# An antibody against a helix-turn-helix protein, side chain by side chain

The target was an HTH cro/C1-type domain-containing protein from Bacillales, possibly a single domain of it: MGKIKSNLHILMGEKKIRSINQLSKDTGISRPTLTRIYNDQSDRIEFETIYKLCNFFECSIGELFTIVEDDQE

The starting design was an antibody Fv, with each chain numbered sequentially: VH: EVQLVESGGGVVQPGRSLRLSCAASGFTFSFFNMHWVRQAPGRGLEWVAVIMLGGGTAHYVDSVKGRFTISRDNSKNTLYLQMNSLRAEDTAVYFCASMFSNPLSAKVYWGQGTLVTVSS VL: DIQMTQSPSSLSASVGDRVTITCRASQSVFNSLNWYQQKPGKAPNLLIFAASRLHSGVPSRFSGSGSGTEFTLTISSLQPEDFAAYYCLQKDVGASTFGQGTRLEIK

Structure prediction before any mutation:
């Protein structure tokens, strides 16, 4: 069974955003929401949140999220 | 139609203050980082400041740091630049801009500019 | 922060010529570089984003290349409307930096 994995940690590294707290200030998205996305613990995400993250990082949705297959360890 | 309309420019003496405003329409303002860019007469473009879409963080070019403050009111779709302790070298046309781009697309919008002249 | 050095500062050319304009960054910027055209009294217009992507509505005679620290804008066959000023912009989430500009004038 595939699952969706967040690349938020990669994007934060590329843009030199050092903490979830900083990203929350920069985007206006709550720290709990960002923490869940960062840790792959979200079961749903509002489209507005996706839009803001993609616009902040200047990335596509496919760069923000990846579908990974079951054999990933 | 996307519009960015700057206002608040004028002629002021050195050491005085001005506040620029930029009214945005035709796009979802709160989803974009917003910038001020200036251009002195006959000179090149100079990036001045950015404020992040969340409104909590801003960055400035060194020459204005401590004197200029960028801010935004997402409920009014308005960007601001408070310019204190103005100097002759701040004389320029000031543009409000969205400069968003990603690997697939760009959404770049510029205002018409407002002239600020700092002279004795 | 990052310094952008653009060359040449001015260039004279004829309609039909091929021209190139170069920007060098003081440190690697990946592909986060845009090119703008500006005519007198007007706001800049985006030509190229992400180093090499042509913006919607921009003629195909414009192209961008490069990555890391050196970037080039090429106009393959100049048209009368291409005589303008050109700027590179290093785009960052934080501070951004324009090159000094290149004035492209008719010979």

The site was largely helical. Heavy CDR-H2 lay against the target's Q22, D26 and T27 and reached F56, while CDR-H1 met target E48, Y51, K52 and N55. CDR-H3 ran along the target loop from E58 to S60. From the light chain, K91 formed a salt bridge with target E58, and V93 rested on target K15 and F56.

All structures and effects described here came from computation, and none was measured in an experiment. Each step started from the best design so far and was compared with it.

## The heavy loops around target D26 and E58

We began with heavy G54S, and computed binding stayed about level. The glycine had made a backbone-to-backbone hydrogen bond with target D26. Serine kept it and added hydrogen bonds to the backbone of target K25, D26 and T27, but heavy T57 lost its bond to target Q22. Gain and loss may have cancelled, and glycine stayed.

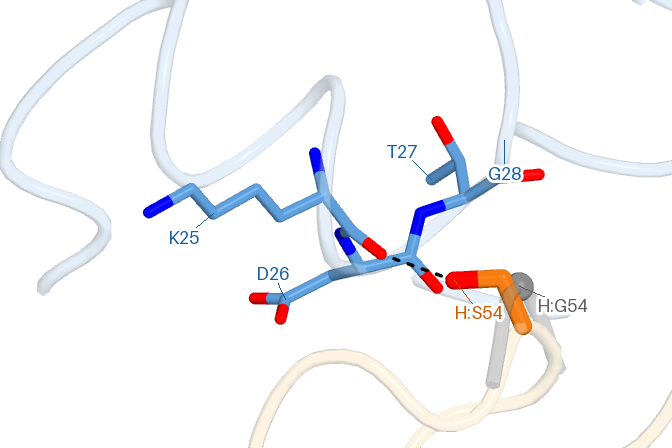
Heavy G54S beside target K25 to G28, with the old side chain gray, the new one orange and target residues blue. In every panel, a dashed line is a polar contact in that particular model; a bond that most other predictions lack is treated as absent in the text.

Next came heavy F31G+N102Y+L104F, which was expected to be a far weaker binder. Heavy F31 had covered target E48, Y51 and K52, while heavy N102 and L104 had lain along the target's E58 to S60 loop. Removing one ring and adding others left the antibody without a reliable placement, so no single substitution could be blamed.

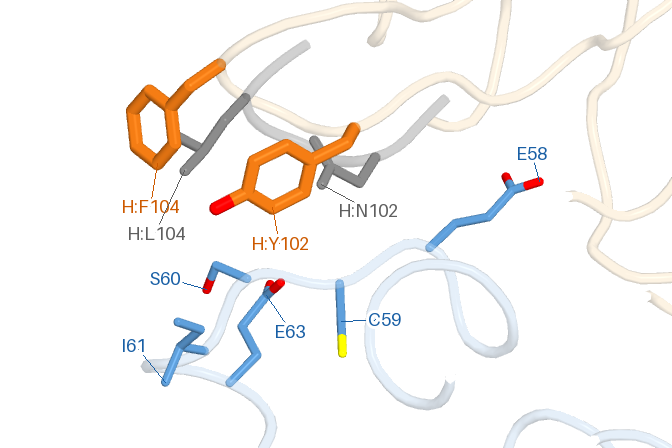
Heavy N102Y and L104F with target E58, C59, S60, I61 and E63.

With heavy F100L, computed binding went up. Leucine sat against target N55 and E58 just as phenylalanine had, while heavy N102 lost a hydrogen bond to the target C59 backbone and heavy P103 left target E63. The contacts did not explain the gain, though a smaller, more flexible side chain may have fitted better. This became the best design so far.

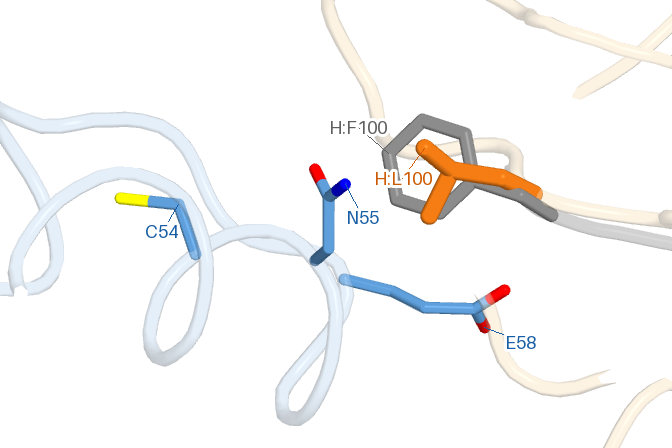
Heavy F100L with target C54, N55 and E58.

Heavy G54Q was expected to make little difference. Glutamine preserved the backbone bond to target D26 and lay across target D26, T27 and G28. Elsewhere, heavy N102 and P103 regained their contacts, but heavy L53 left target T27 and heavy S101 lost its backbone bond to target E58. There was evidently room for a longer polar side chain, but no predicted reward, so it was not kept.

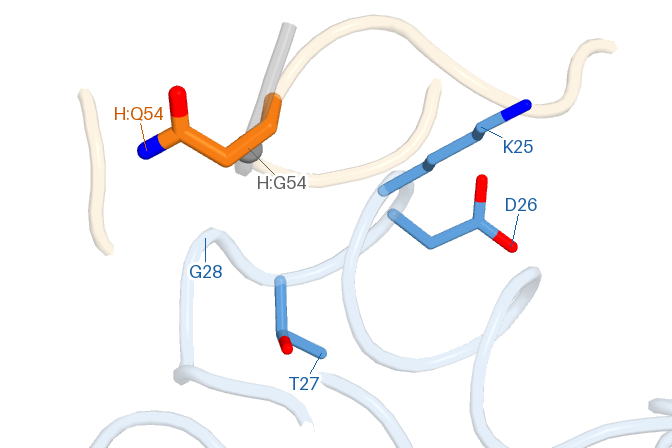
Heavy G54Q beside target K25, D26, T27 and G28.

Computed binding fell steeply with heavy S30E+M52N together with light V93E. Heavy position 30 still only grazed target K52, and heavy N52 touched target D26 and F56 as methionine had. Light E93, however, abandoned target K15 and F56 for a salt bridge with target K16. CDR-H2 gained backbone bonds, while heavy S101 and K107 lost hydrogen bonds to target E58 and Y51. One plausible reading was that the F56 ring needed nonpolar neighbours, although the substitutions were not tested separately.

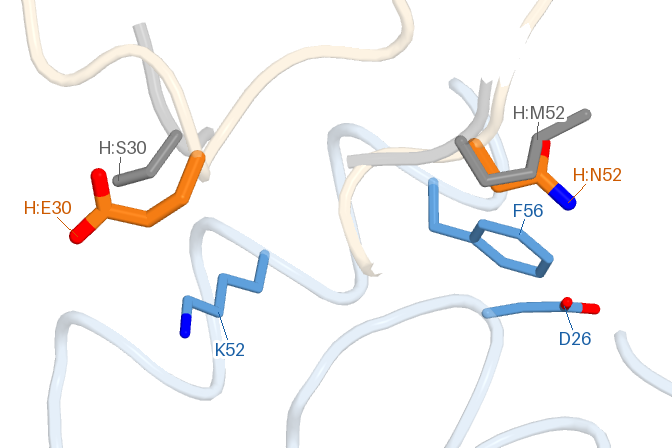
Heavy M52N and S30E with target D26, K52 and F56.

Heavy S101V was expected to help. Both residues bonded to target E58 through their backbone, and no other contact changed, so the cause was not visible at the interface. Valine branches close to the backbone and restricts its motion, which may have steadied the loop. It joined heavy L100 in the best design so far.

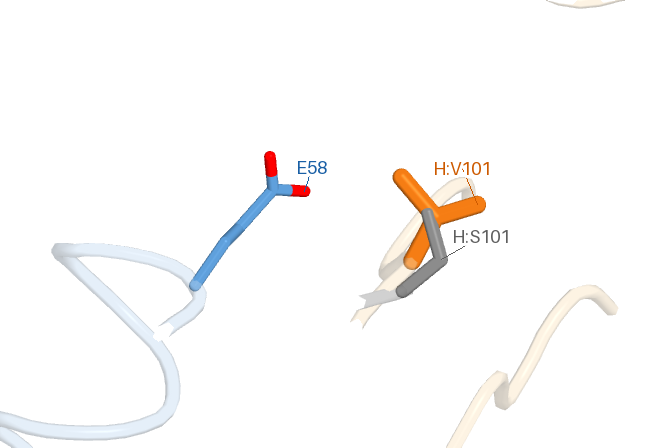
Heavy S101V next to target E58.

## The rim and the CDR-H2 turn

Heavy G55Y, in the seventh step, was expected to hurt. Tyrosine, like glycine, merely brushed target K25, so the contacts offered no explanation. Glycine can adopt backbone angles that are costly for other residues, and this turn may have relied on that freedom.

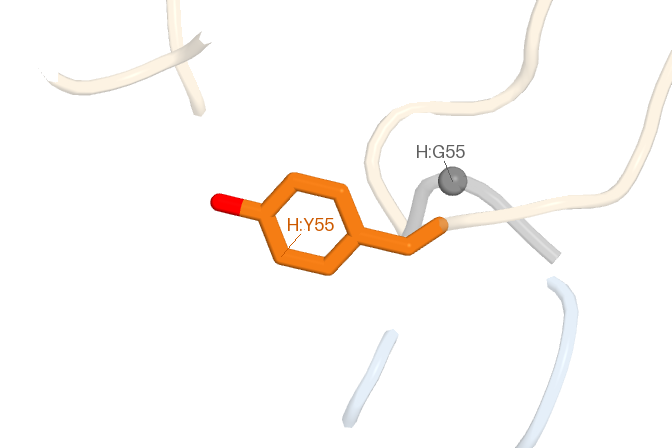
Heavy G55Y, with no target residue near enough to draw.

Light F30G left computed binding essentially unchanged. Neither residue held a lasting contact with the target, which probably made the ring dispensable. Heavy G56 picked up a backbone bond with target K25, but the substitution was not carried forward.

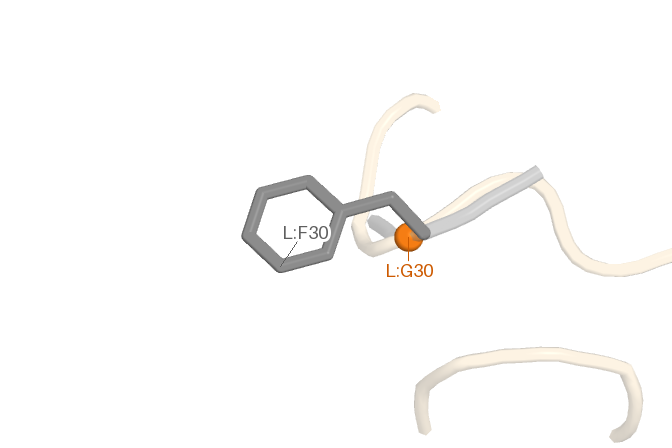
Light F30G, with no target residue close enough to show.

Heavy S30D+N33D+G55P was expected to bind far more weakly. The original residues had only skimmed target K52, F56 and K25, respectively, yet the variant found no convincing position on the target. Proline may have strained the turn, or a charge near target F56 may have been costly. Lightly touching positions were not necessarily free to change.

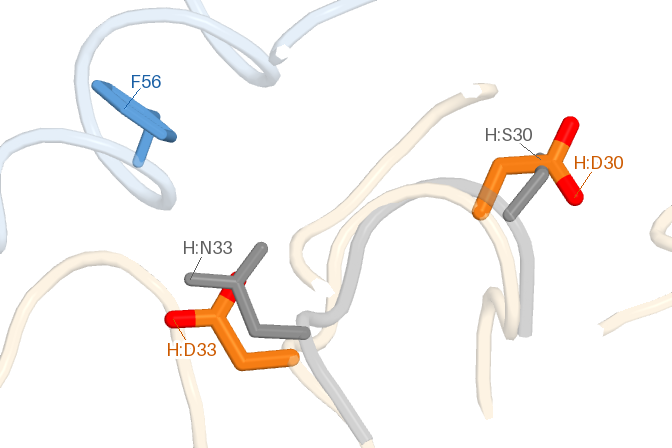
Heavy N33D and S30D near target F56, with the variant laid onto the earlier design's pose.

Heavy G54L sent computed binding sharply down. Leucine leaned on target G28 and lost the backbone bond to target D26, which heavy L53 took over. Farther off, heavy V101 lost its bond to target E58, while heavy L104 touched target S60. Since serine and glutamine had been tolerated with the D26 bond intact, size alone seemed an unlikely cause. A branched, nonpolar side chain may have pushed the turn out of register with this polar helix end.

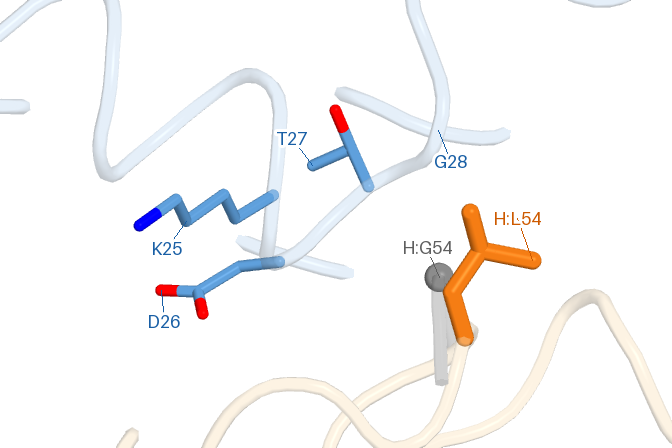
Heavy G54L beside target K25, D26, T27 and G28.

## The helical face from target E48 to F56, and its neighbours

Heavy F31R+M52Y with light V93I was expected to be a stronger binder. Arginine gave up phenylalanine's contact with target K52, but kept the packing on target E48 and Y51 and the backbone bond to target N55, and added a salt bridge to E48. Its long stem and charged tip suited a ring beside an acid. Heavy Y52 covered target D26 and F56 as methionine had. Light V93 had by then been touching only target K15, and the longer isoleucine reached F56 as well. The credit could not be divided, and all three entered the best design so far.

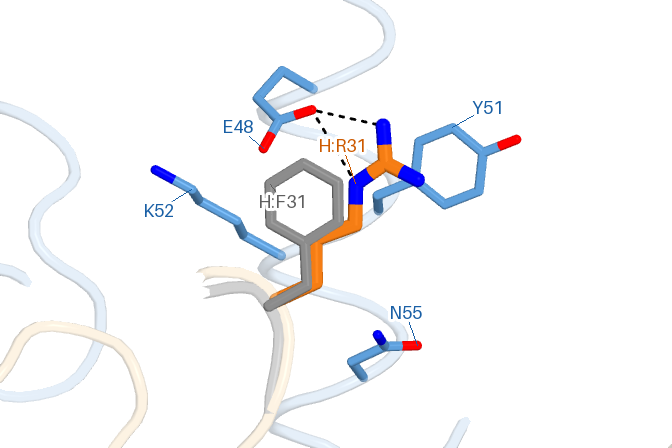
Heavy F31R with target E48, Y51, K52 and N55.

Computed binding dropped a long way with heavy G56Y+T57R+V101R. Heavy G56 had bonded to the target K25 backbone, heavy T57 to target Q22 and D26, and heavy V101 to target E58. With large side chains in all these places, no dependable complex emerged. Crowding was a reasonable guess, because such bonds need a close approach.

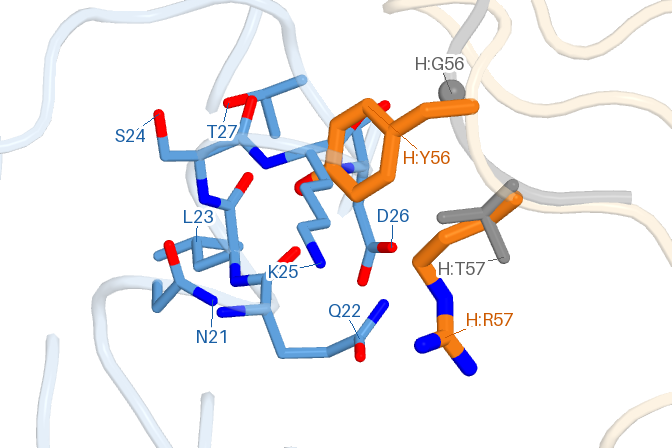
Heavy T57R and G56Y against target N21 to T27, with the variant laid onto the earlier design's pose.

Heavy R31N+L53W+T57Y was also expected to hurt badly, and its placement was uncertain. Asparagine could not reproduce the salt bridge from heavy R31 to target E48. Tryptophan replaced a leucine nestled among target T27, K52 and F56, and tyrosine replaced the compact hydrogen-bonding threonine. Any of these might have caused the loss.

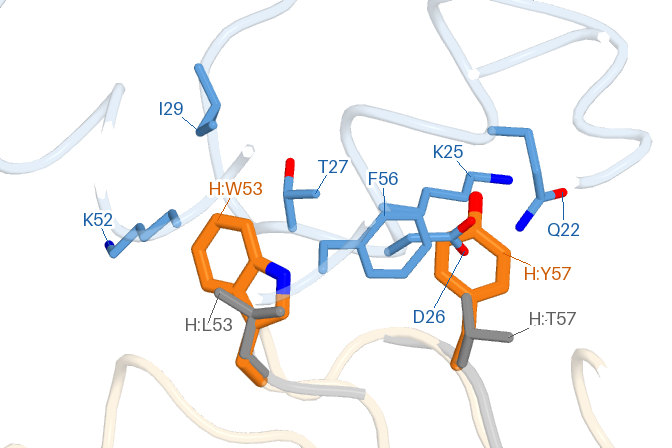
Heavy T57Y and L53W among target Q22, K25, D26, T27, I29, K52 and F56, with the variant laid onto the earlier design's pose.

Heavy S30D, this time alone, hardly moved computed binding. Serine had been at the fringe of target E48 and K52. Aspartate formed a salt bridge with K52 but also came close to the negative E48, so attraction and repulsion probably offset each other. Serine stayed, and the result suggested that this substitution alone had not caused the fall in the ninth step.

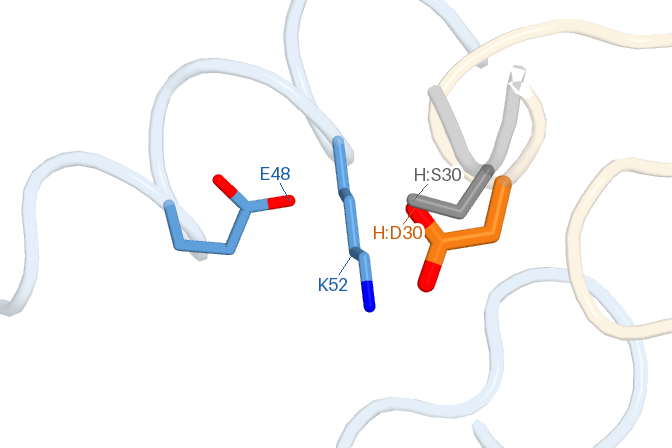
Heavy S30D with target E48 and K52.

Heavy T28P was expected neither to help nor to hurt much. Neither threonine nor proline steadily touched the target, and the only contact lost was between heavy P103 and target C59. The best design so far remained in place.

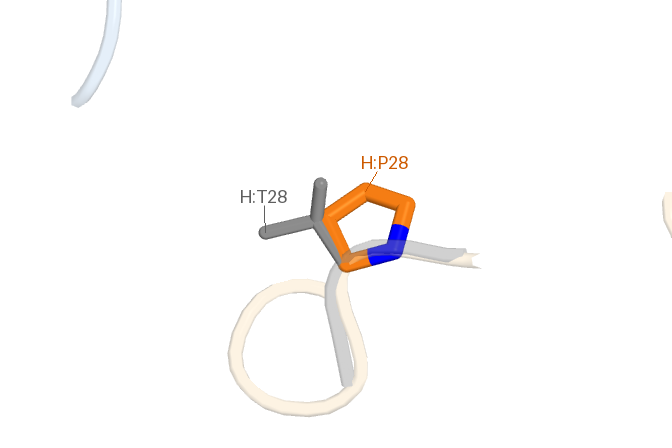
Heavy T28P, with no target residue within drawing range.

With heavy R31L+G56A+P103K, computed binding again held about steady. Leucine lost target E48 but packed on target Y51 and K52 and kept the backbone bond to target N55. Alanine exchanged the backbone bond to target K25 for packing, and lysine left target C59 for a salt bridge with target E63. Heavy T57 and V101 lost their bonds to target Q22 and E58. These trades may have balanced, and none was adopted.

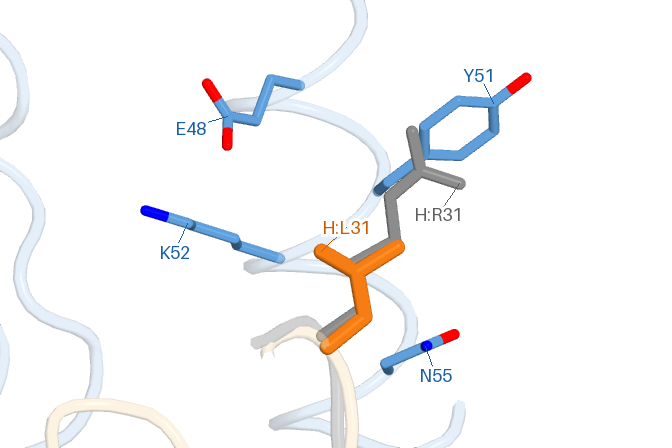
Heavy R31L with target E48, Y51, K52 and N55.

## What this target wants from a binder

The overall best design came from the eleventh step and carried heavy F31R+M52Y+F100L+S101V and light V93I. It was expected to be a far stronger binder than the start, and its interface was modelled with confidence.

Its sequence was: VH: EVQLVESGGGVVQPGRSLRLSCAASGFTFSRFNMHWVRQAPGRGLEWVAVIYLGGGTAHYVDSVKGRFTISRDNSKNTLYLQMNSLRAEDTAVYFCASMLVNPLSAKVYWGQGTLVTVSS VL: DIQMTQSPSSLSASVGDRVTITCRASQSVFNSLNWYQQKPGKAPNLLIFAASRLHSGVPSRFSGSGSGTEFTLTISSLQPEDFAAYYCLQKDIGASTFGQGTRLEIK

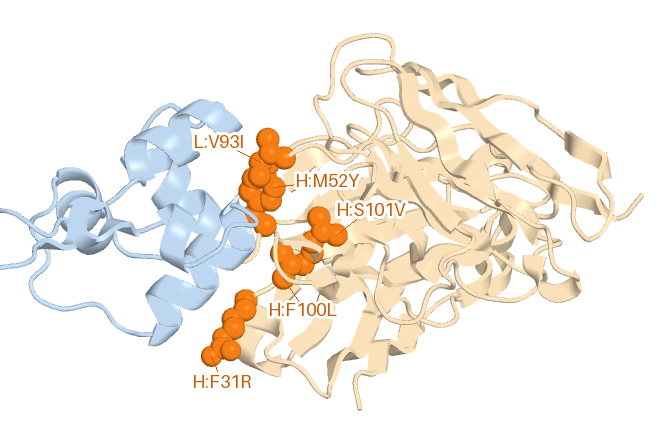
The final complex, with the target pale blue, the binder pale orange and the side chains that differ from the start as orange spheres.

The predictions favored nonpolar or aromatic cover for target F56, supplied by heavy Y52 and L53 and light I93. At heavy 31 they favored a substantial side chain lying on target Y51, with its backbone bonded to target N55. Arginine also paired with target E48, though that bridge did not appear indispensable.

Around target E58, the clearest individual gains came from the moderately sized, nonpolar heavy L100 and V101, with light K91 providing the opposite charge. Against target Q22 to T27, the predictions favored a compact CDR-H2 turn, with glycines at heavy 54 to 56 and threonine at heavy 57. Heavy 54 also tolerated serine or glutamine.

They argued against leucine at heavy 54 and tyrosine at heavy 55 and, less certainly, against combinations that put bulk into closely fitting loops or polar groups around target F56. An added hydrogen bond or salt bridge did not by itself mean stronger predicted binding when it displaced another contact or brought like charges together.